The binder covers a surface made of three parts: a largely hydrophobic helical face, the edge of a strand with its neighbouring loops, and a long, polar C-terminal tail. The target is the Activator of Hsp90 ATPase homologue 1/2-like C-terminal domain-containing protein from Burkholderia, and the binder is a helical minibinder of 94 residues. All structures and binding effects here are computed, and none is measured.

Target sequence: MADPAYVYVTYIASTPERVFDALTNAELTKEYWCRHRNASPDWKPGSRWEHQDYDDPRTVDLVGDVIENDSPSRLVISWRFPTGSEDTRVTFAVEPFMDDAVRLTVKHENLVPDSDMDRGIRMGWPVVLSSLKTLLETGRPLAMTARRWHGDVEKK

Starting binder: MSKEEKIEEFIEELEEILEELKDEIKEMSSEEKVELFRFLIYRIKAIIKKNKLDEDDIDELMRKFEELTMKKGVVDNKTDFASMLFPYRFPLMQ

Modelled complex:
């Protein structure tokens, strides 16, 4: 039977506070997460969160609720398409590692195998989290995740 | 033929296909629209590869694709487009 959970582990030369901040801080997520933000009124359990285009916050591709926030160690959110029925769960665990690094573990649960969400996150997490690591270690993200996805209302 | 002209020709081809299907699209379930969208994305990927489109060309192509899919009723709005595109974001960027 296929395991409905996805786990990605990476090691980042940074601090727990910096890594955790990069998950929720729009000025960081716009750099490594394709010019998007993770927006919540306060990031407290029970509040909503949305994955929004940075420049047009009404364009939202993911929504959910904050389930747990133990900054800088742990963030748990639900995660779904705005009109979808598949309600998944993401755990970010942020742990000091060997004095000079952080182990970031992302666990994504309640995935329906081979659904659009399942396929999307399995492709996306490695790219986005590698770009997060690159940003925190070098000051610049990977080029592929530094650019906007399409659907921007402001045209060149 | 310039890359801009190839993009326009391709979008016109998609528009013709979707116009021929306009009555069917009106009756499609959400699941059927997802399958149509996937078909269109695979055609997008093929054109990107065939013409070796760079990031700027891909941005223009995808902007036109978004407009077309909204115009023809394949997606309802920009949020719907963003959600339907979610599994294909990085594969399109190669």

At the outset, binder helix 4 lies across the helical face and strand edge, helix 3 meets the tail, and helix 2 reaches target D116. Each design adds a mutation to the working design, the best binder so far, and is compared with it.

Relative to the starting binder, E66->K is predicted to bind far worse. E66, on helix 3, has no steady contact with the target, and the lysine variant gives no reliable model of the complex. With no contact to lose, the cause is unclear. The mutation is set aside.

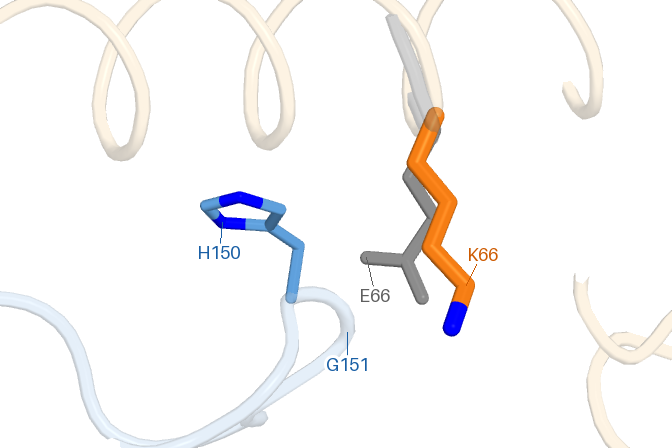
E66->K overlaid on the earlier pose near target H150 and G151, with the old side chain in gray, the new one in orange and target residues in blue. In every panel, a dashed line is a polar contact in that particular model; some don't hold up in repeat predictions, and the text doesn't count them.

D59->E is expected to lower affinity for the target. The aspartate, on helix 3, forms a salt bridge with target R147 and rests against H150. Glutamate keeps the charge and adds one carbon, yet its placement on the target is uncertain, so charge alone seems insufficient here. D59 stays.

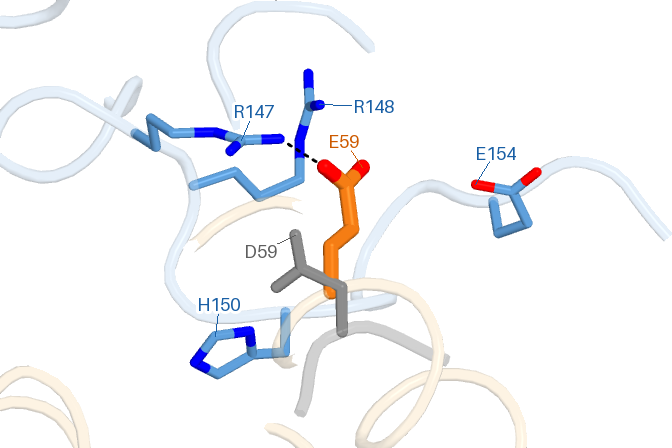
D59->E with target R147, R148, H150 and E154.

When T79->S is applied, predicted binding strengthens. Both side chains, on helix 4, hydrogen-bond to the backbone of target R58 and V60 and pack against V60. Serine lacks the methyl group and gives up a contact with target P82, which may let the hydroxyl settle more easily against the backbone. This becomes the working design.

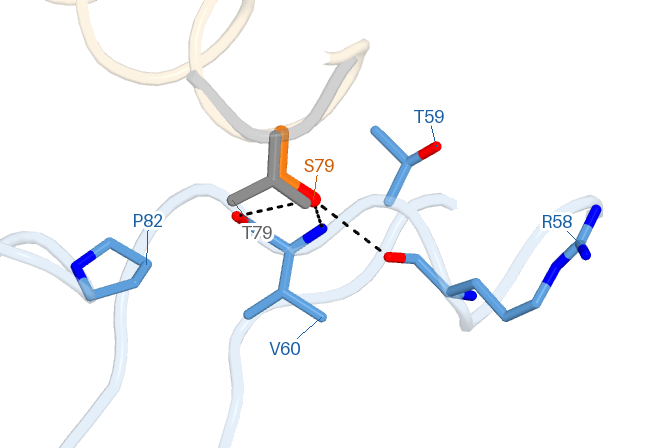
T79->S with target R58, T59, V60 and P82.

Compared with this working design, R89->I is predicted to bind worse. The helix 4 arginine pairs with target D61 and lies against W149. Isoleucine keeps only the tryptophan contact, and binder F90 loses its own contact with that ring. Binder E55 and L85 newly touch target W149 and H150, respectively, but apparently cannot make up for the losses. R89 is retained.

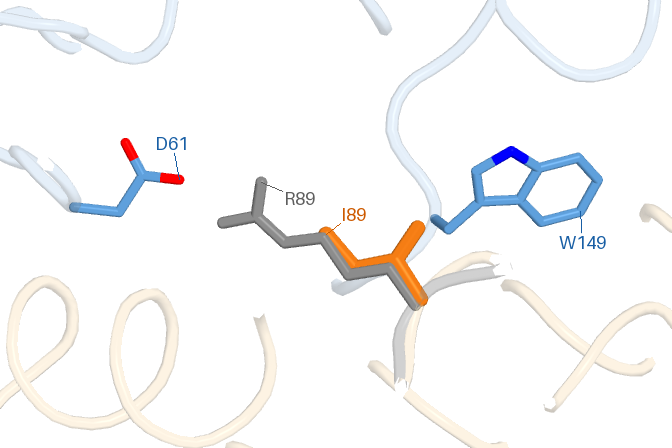
R89->I with target D61 and W149.

R89->L is expected to lower affinity sharply. Leucine also cannot form the salt bridge with target D61, and this time no dependable bound arrangement emerges. The contacts do not show why it fares worse than isoleucine. The mutation is dropped.

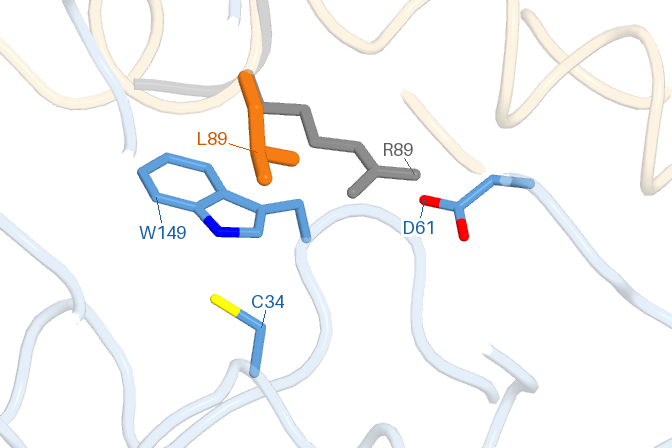
R89->L with target C34, D61 and W149.

With E60->V, modelled binding stays about the same. Neither residue at this helix 3 position makes lasting contact with the target, which probably explains the tolerance. A new contact between binder L85 and target W149 brings no clear benefit, and E60 stays.

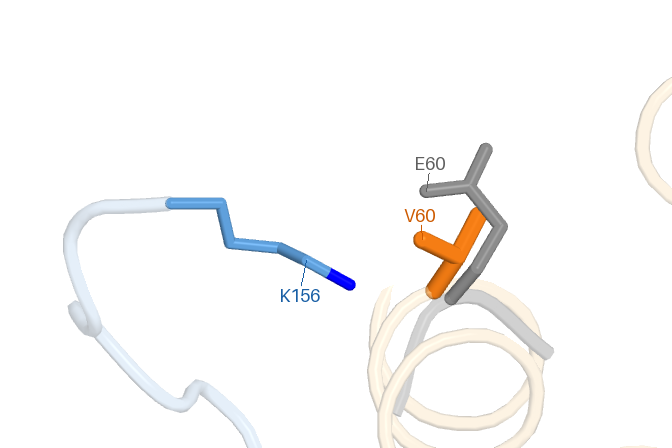
E60->V with target K156.

Relative to the working design, F86->H is predicted to bind far worse. The helix 4 phenylalanine sits among target L62, F81, M117, G120 and I121, a hydrophobic patch where the strand meets the helical face. The histidine variant cannot be placed with confidence. Its smaller, polar ring would probably cost more to take out of water while covering less of the patch. F86 is kept.

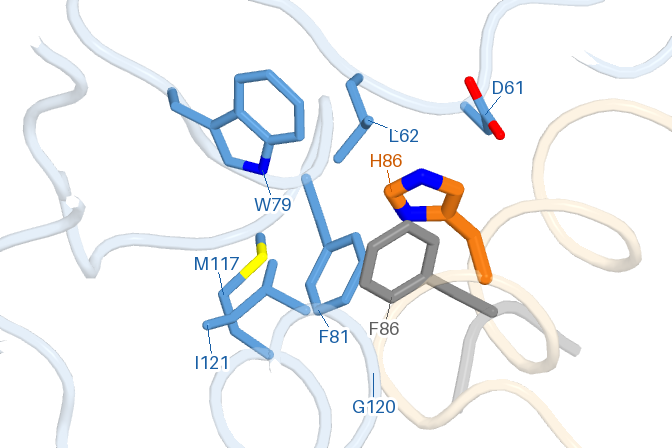
F86->H overlaid on the earlier pose, with target L62, F81, M117, G120 and I121 among the residues drawn.

F90->L is expected to reduce affinity. One helical turn beyond F86, this phenylalanine touches target C34, G124, V127, M144, T145 and W149. Leucine reaches only W149. It is still hydrophobic, so the loss suggests that the site needs the size and flat shape of the ring too. F90 remains.

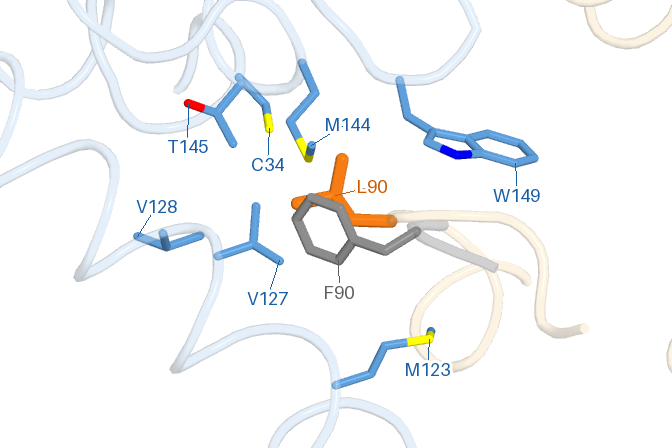
F90->L with target C34, V127, M144, T145 and W149 among its neighbours.

When D59->S is applied, predicted binding is essentially unchanged. In the current working design, D59 no longer pairs with target R147 and only grazes H150 and G151, so there seems little to lose. Serine rests against target G151 and V153, while binder F90 loses contact with target W149. The mutation is not adopted.

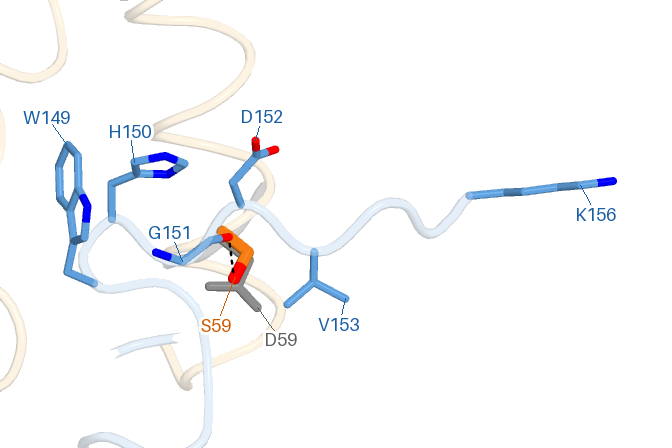
D59->S beside target W149 to V153 and K156.

Against the working design, F90->E is predicted to bind far worse. The ring's broad contact with the helical face and tail gives way to an uncertain model of the complex. A carboxylate among target V127, M144 and W149 would likely lose its water without finding a good partner. The working design is unchanged.

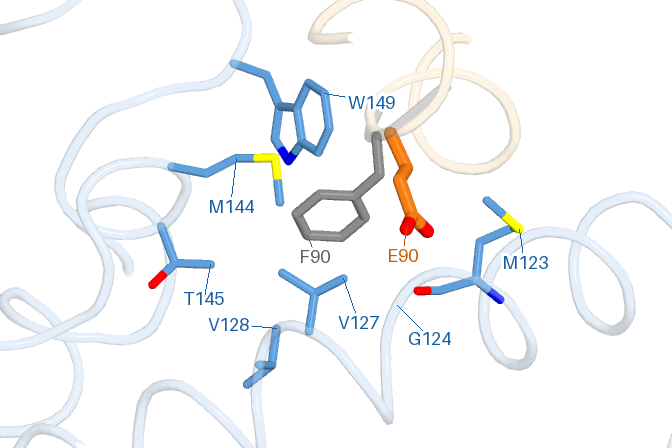
F90->E overlaid on the earlier pose near target G124, V127, M144 and W149.

R38->P is expected to lower affinity greatly. The arginine, on helix 2, forms a salt bridge with target D116, although it also lies near the like-charged R119. The proline variant has no trustworthy pose. Proline removes the charge and lacks the backbone NH that a helix uses for hydrogen bonding, so either the lost pair or a distorted helix could be responsible. R38 stays.

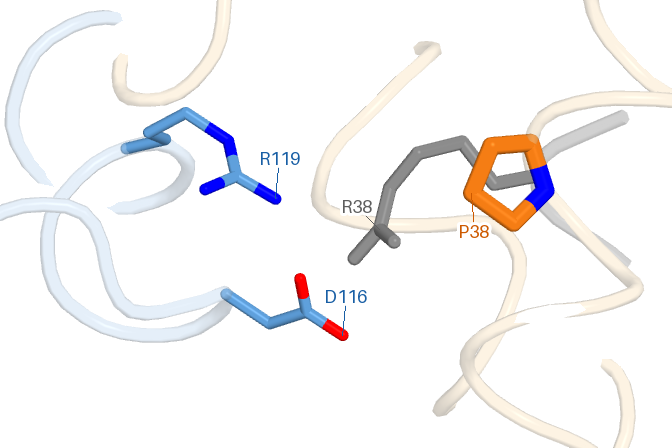
R38->P overlaid on the earlier pose with target D116 and R119.

With P87->S, modelled binding weakens severely. This proline in helix 4 packs against target D116, and the serine variant finds no well-defined position on the target. The rigid ring may also set the backbone shape that presents binder F86 and F90, a job that flexible serine would do poorly. P87 is retained.

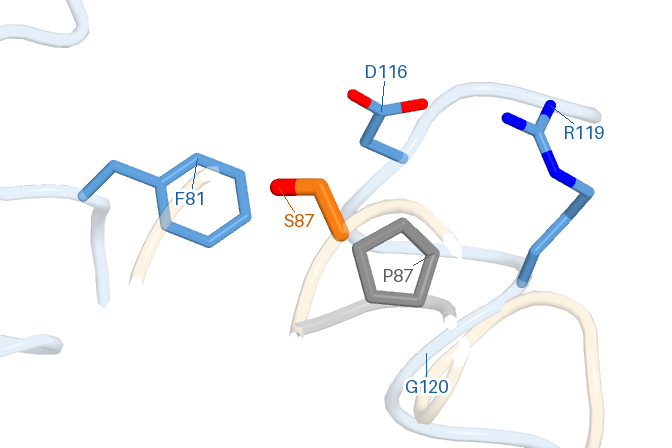
P87->S overlaid on the earlier pose with target F81, D116, R119 and G120.

Relative to the working design, D59->Y is predicted to bind about the same. Where aspartate only brushes the tail, tyrosine lies against target R147, R148, W149 and V153. Binder D56 also pairs with target R147, and binder F81 meets target H150. More contact with a probably mobile tail need not mean better binding, and D59 is kept.

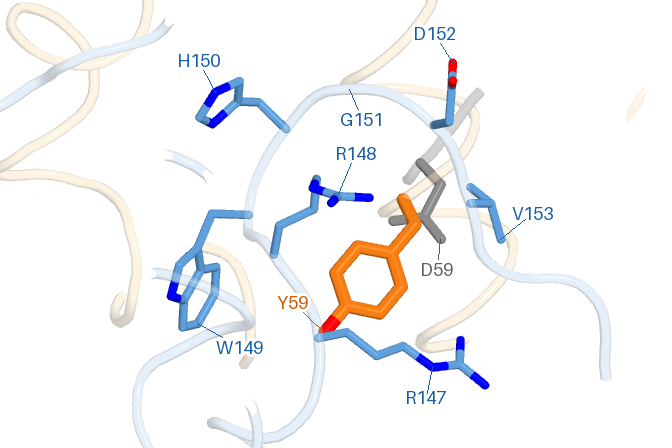
D59->Y along target R147 to V153.

E66->K, now in the binder carrying S79, is expected to raise affinity. The glutamate has no steady partner, whereas lysine hydrogen-bonds to the backbone of target G151 and forms a salt bridge with E154. A positive charge plausibly suits this acidic end of the tail.

Other contacts shift too. Binder K78 also pairs with target E154, binder F81 meets target G151, and binder E55 trades packing on target R147 for H150. Binder F90 loses target C34 and T145. The same mutation fared far worse with T79, so its predicted effect depends on the background, for reasons the contacts leave open. This becomes the working design.

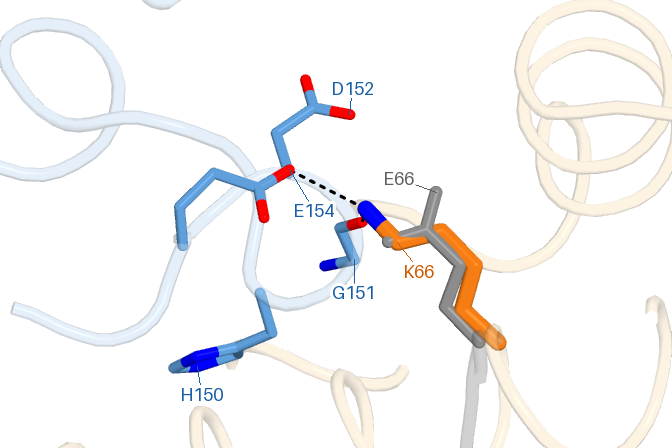
E66->K with target H150, G151, D152 and E154.

When R89->K is applied, predicted binding weakens greatly. Lysine keeps both the salt bridge with target D61 and the packing against W149, and binder A82 gains a contact with target D61. These contacts do not explain the drop. Arginine's flat guanidinium group may suit the carboxylate and tryptophan in a way that lysine, isoleucine and leucine cannot. R89 stays.

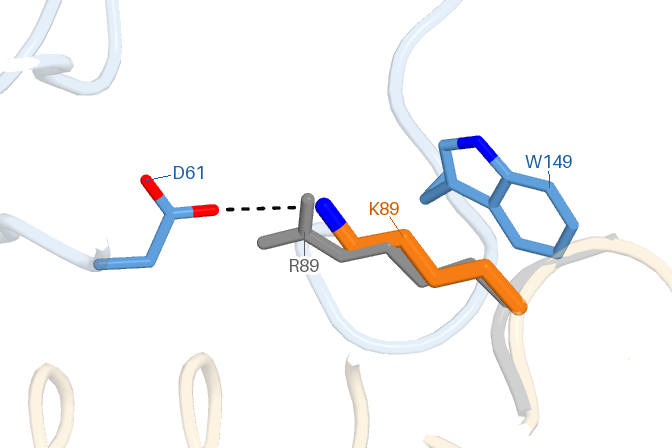
R89->K with target D61 and W149.

Compared with the working design, E55->M is predicted to bind better. The helix 3 glutamate forms a salt bridge with target R147 and touches H150. Methionine gives up the charge pair and packs against both residues. An exposed salt bridge often contributes little, so a flexible nonpolar chain may serve better here.

The gain could also come from elsewhere. Binder R63 now touches target G151, binder K66 pairs with target D152, and binder K78 switches from target E154 to target D56, while binder F81 leaves target G151. The mutation is carried forward.

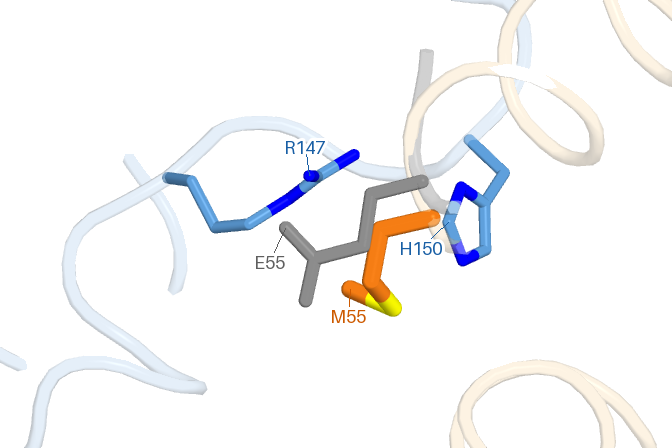
E55->M with target R147 and H150.

F86->Q is expected to lower affinity sharply. Glutamine puts a polar amide in place of the ring that packs against target L62, F81, M117, G120 and I121, and the modelled complex becomes unreliable. As with histidine, the likely problem is a polar group on a hydrophobic patch. F86 is kept.

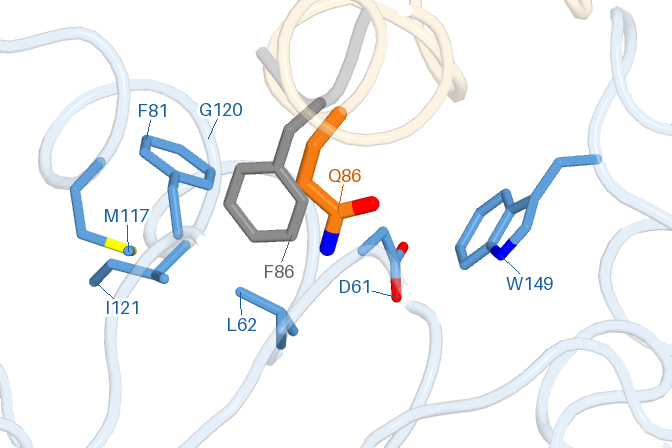
F86->Q with target L62, F81, M117, G120 and I121 among its neighbours.

The best design overall carries E55->M + E66->K + T79->S. It is predicted to bind far better than the starting binder, and its interface is modelled with confidence.

Final binder: MSKEEKIEEFIEELEEILEELKDEIKEMSSEEKVELFRFLIYRIKAIIKKNKLDMDDIDELMRKFKELTMKKGVVDNKSDFASMLFPYRFPLMQ

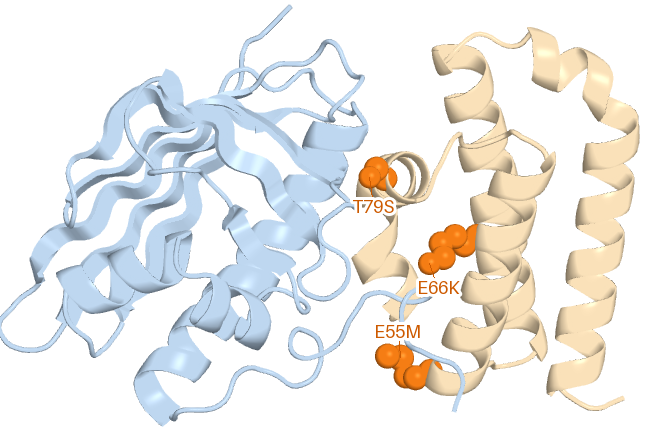
The final complex, with the target in pale blue, the binder in pale orange and the side chains changed by E55->M + E66->K + T79->S as orange spheres.

For this target, the predictions favor an interface built on binder helix 4. They favor phenylalanine at 86 for the patch around target L62, F81 and I121, and at 90 for the site around target V127, M144 and W149. Proline suits 87, and arginine suits 89, against target D61 and W149. At 79, serine is preferred to threonine for hydrogen bonding to the target backbone. On helix 2, R38 pairs with target D116, though only proline has been compared with it.

Along the target's tail, the predictions favor methionine at binder position 55, against target R147 and H150, and lysine at 66 near the acidic residues, provided S79 is present. Binder position 60 tolerates valine, and 59 tolerates serine or tyrosine in the S79 background, all without gain. They disfavor polar residues at 86, a smaller or charged residue at 90, proline at 38 and serine at 87. Even conservative swaps need caution: lysine at 89 and, in the starting binder, glutamate at 59 both weaken predicted binding.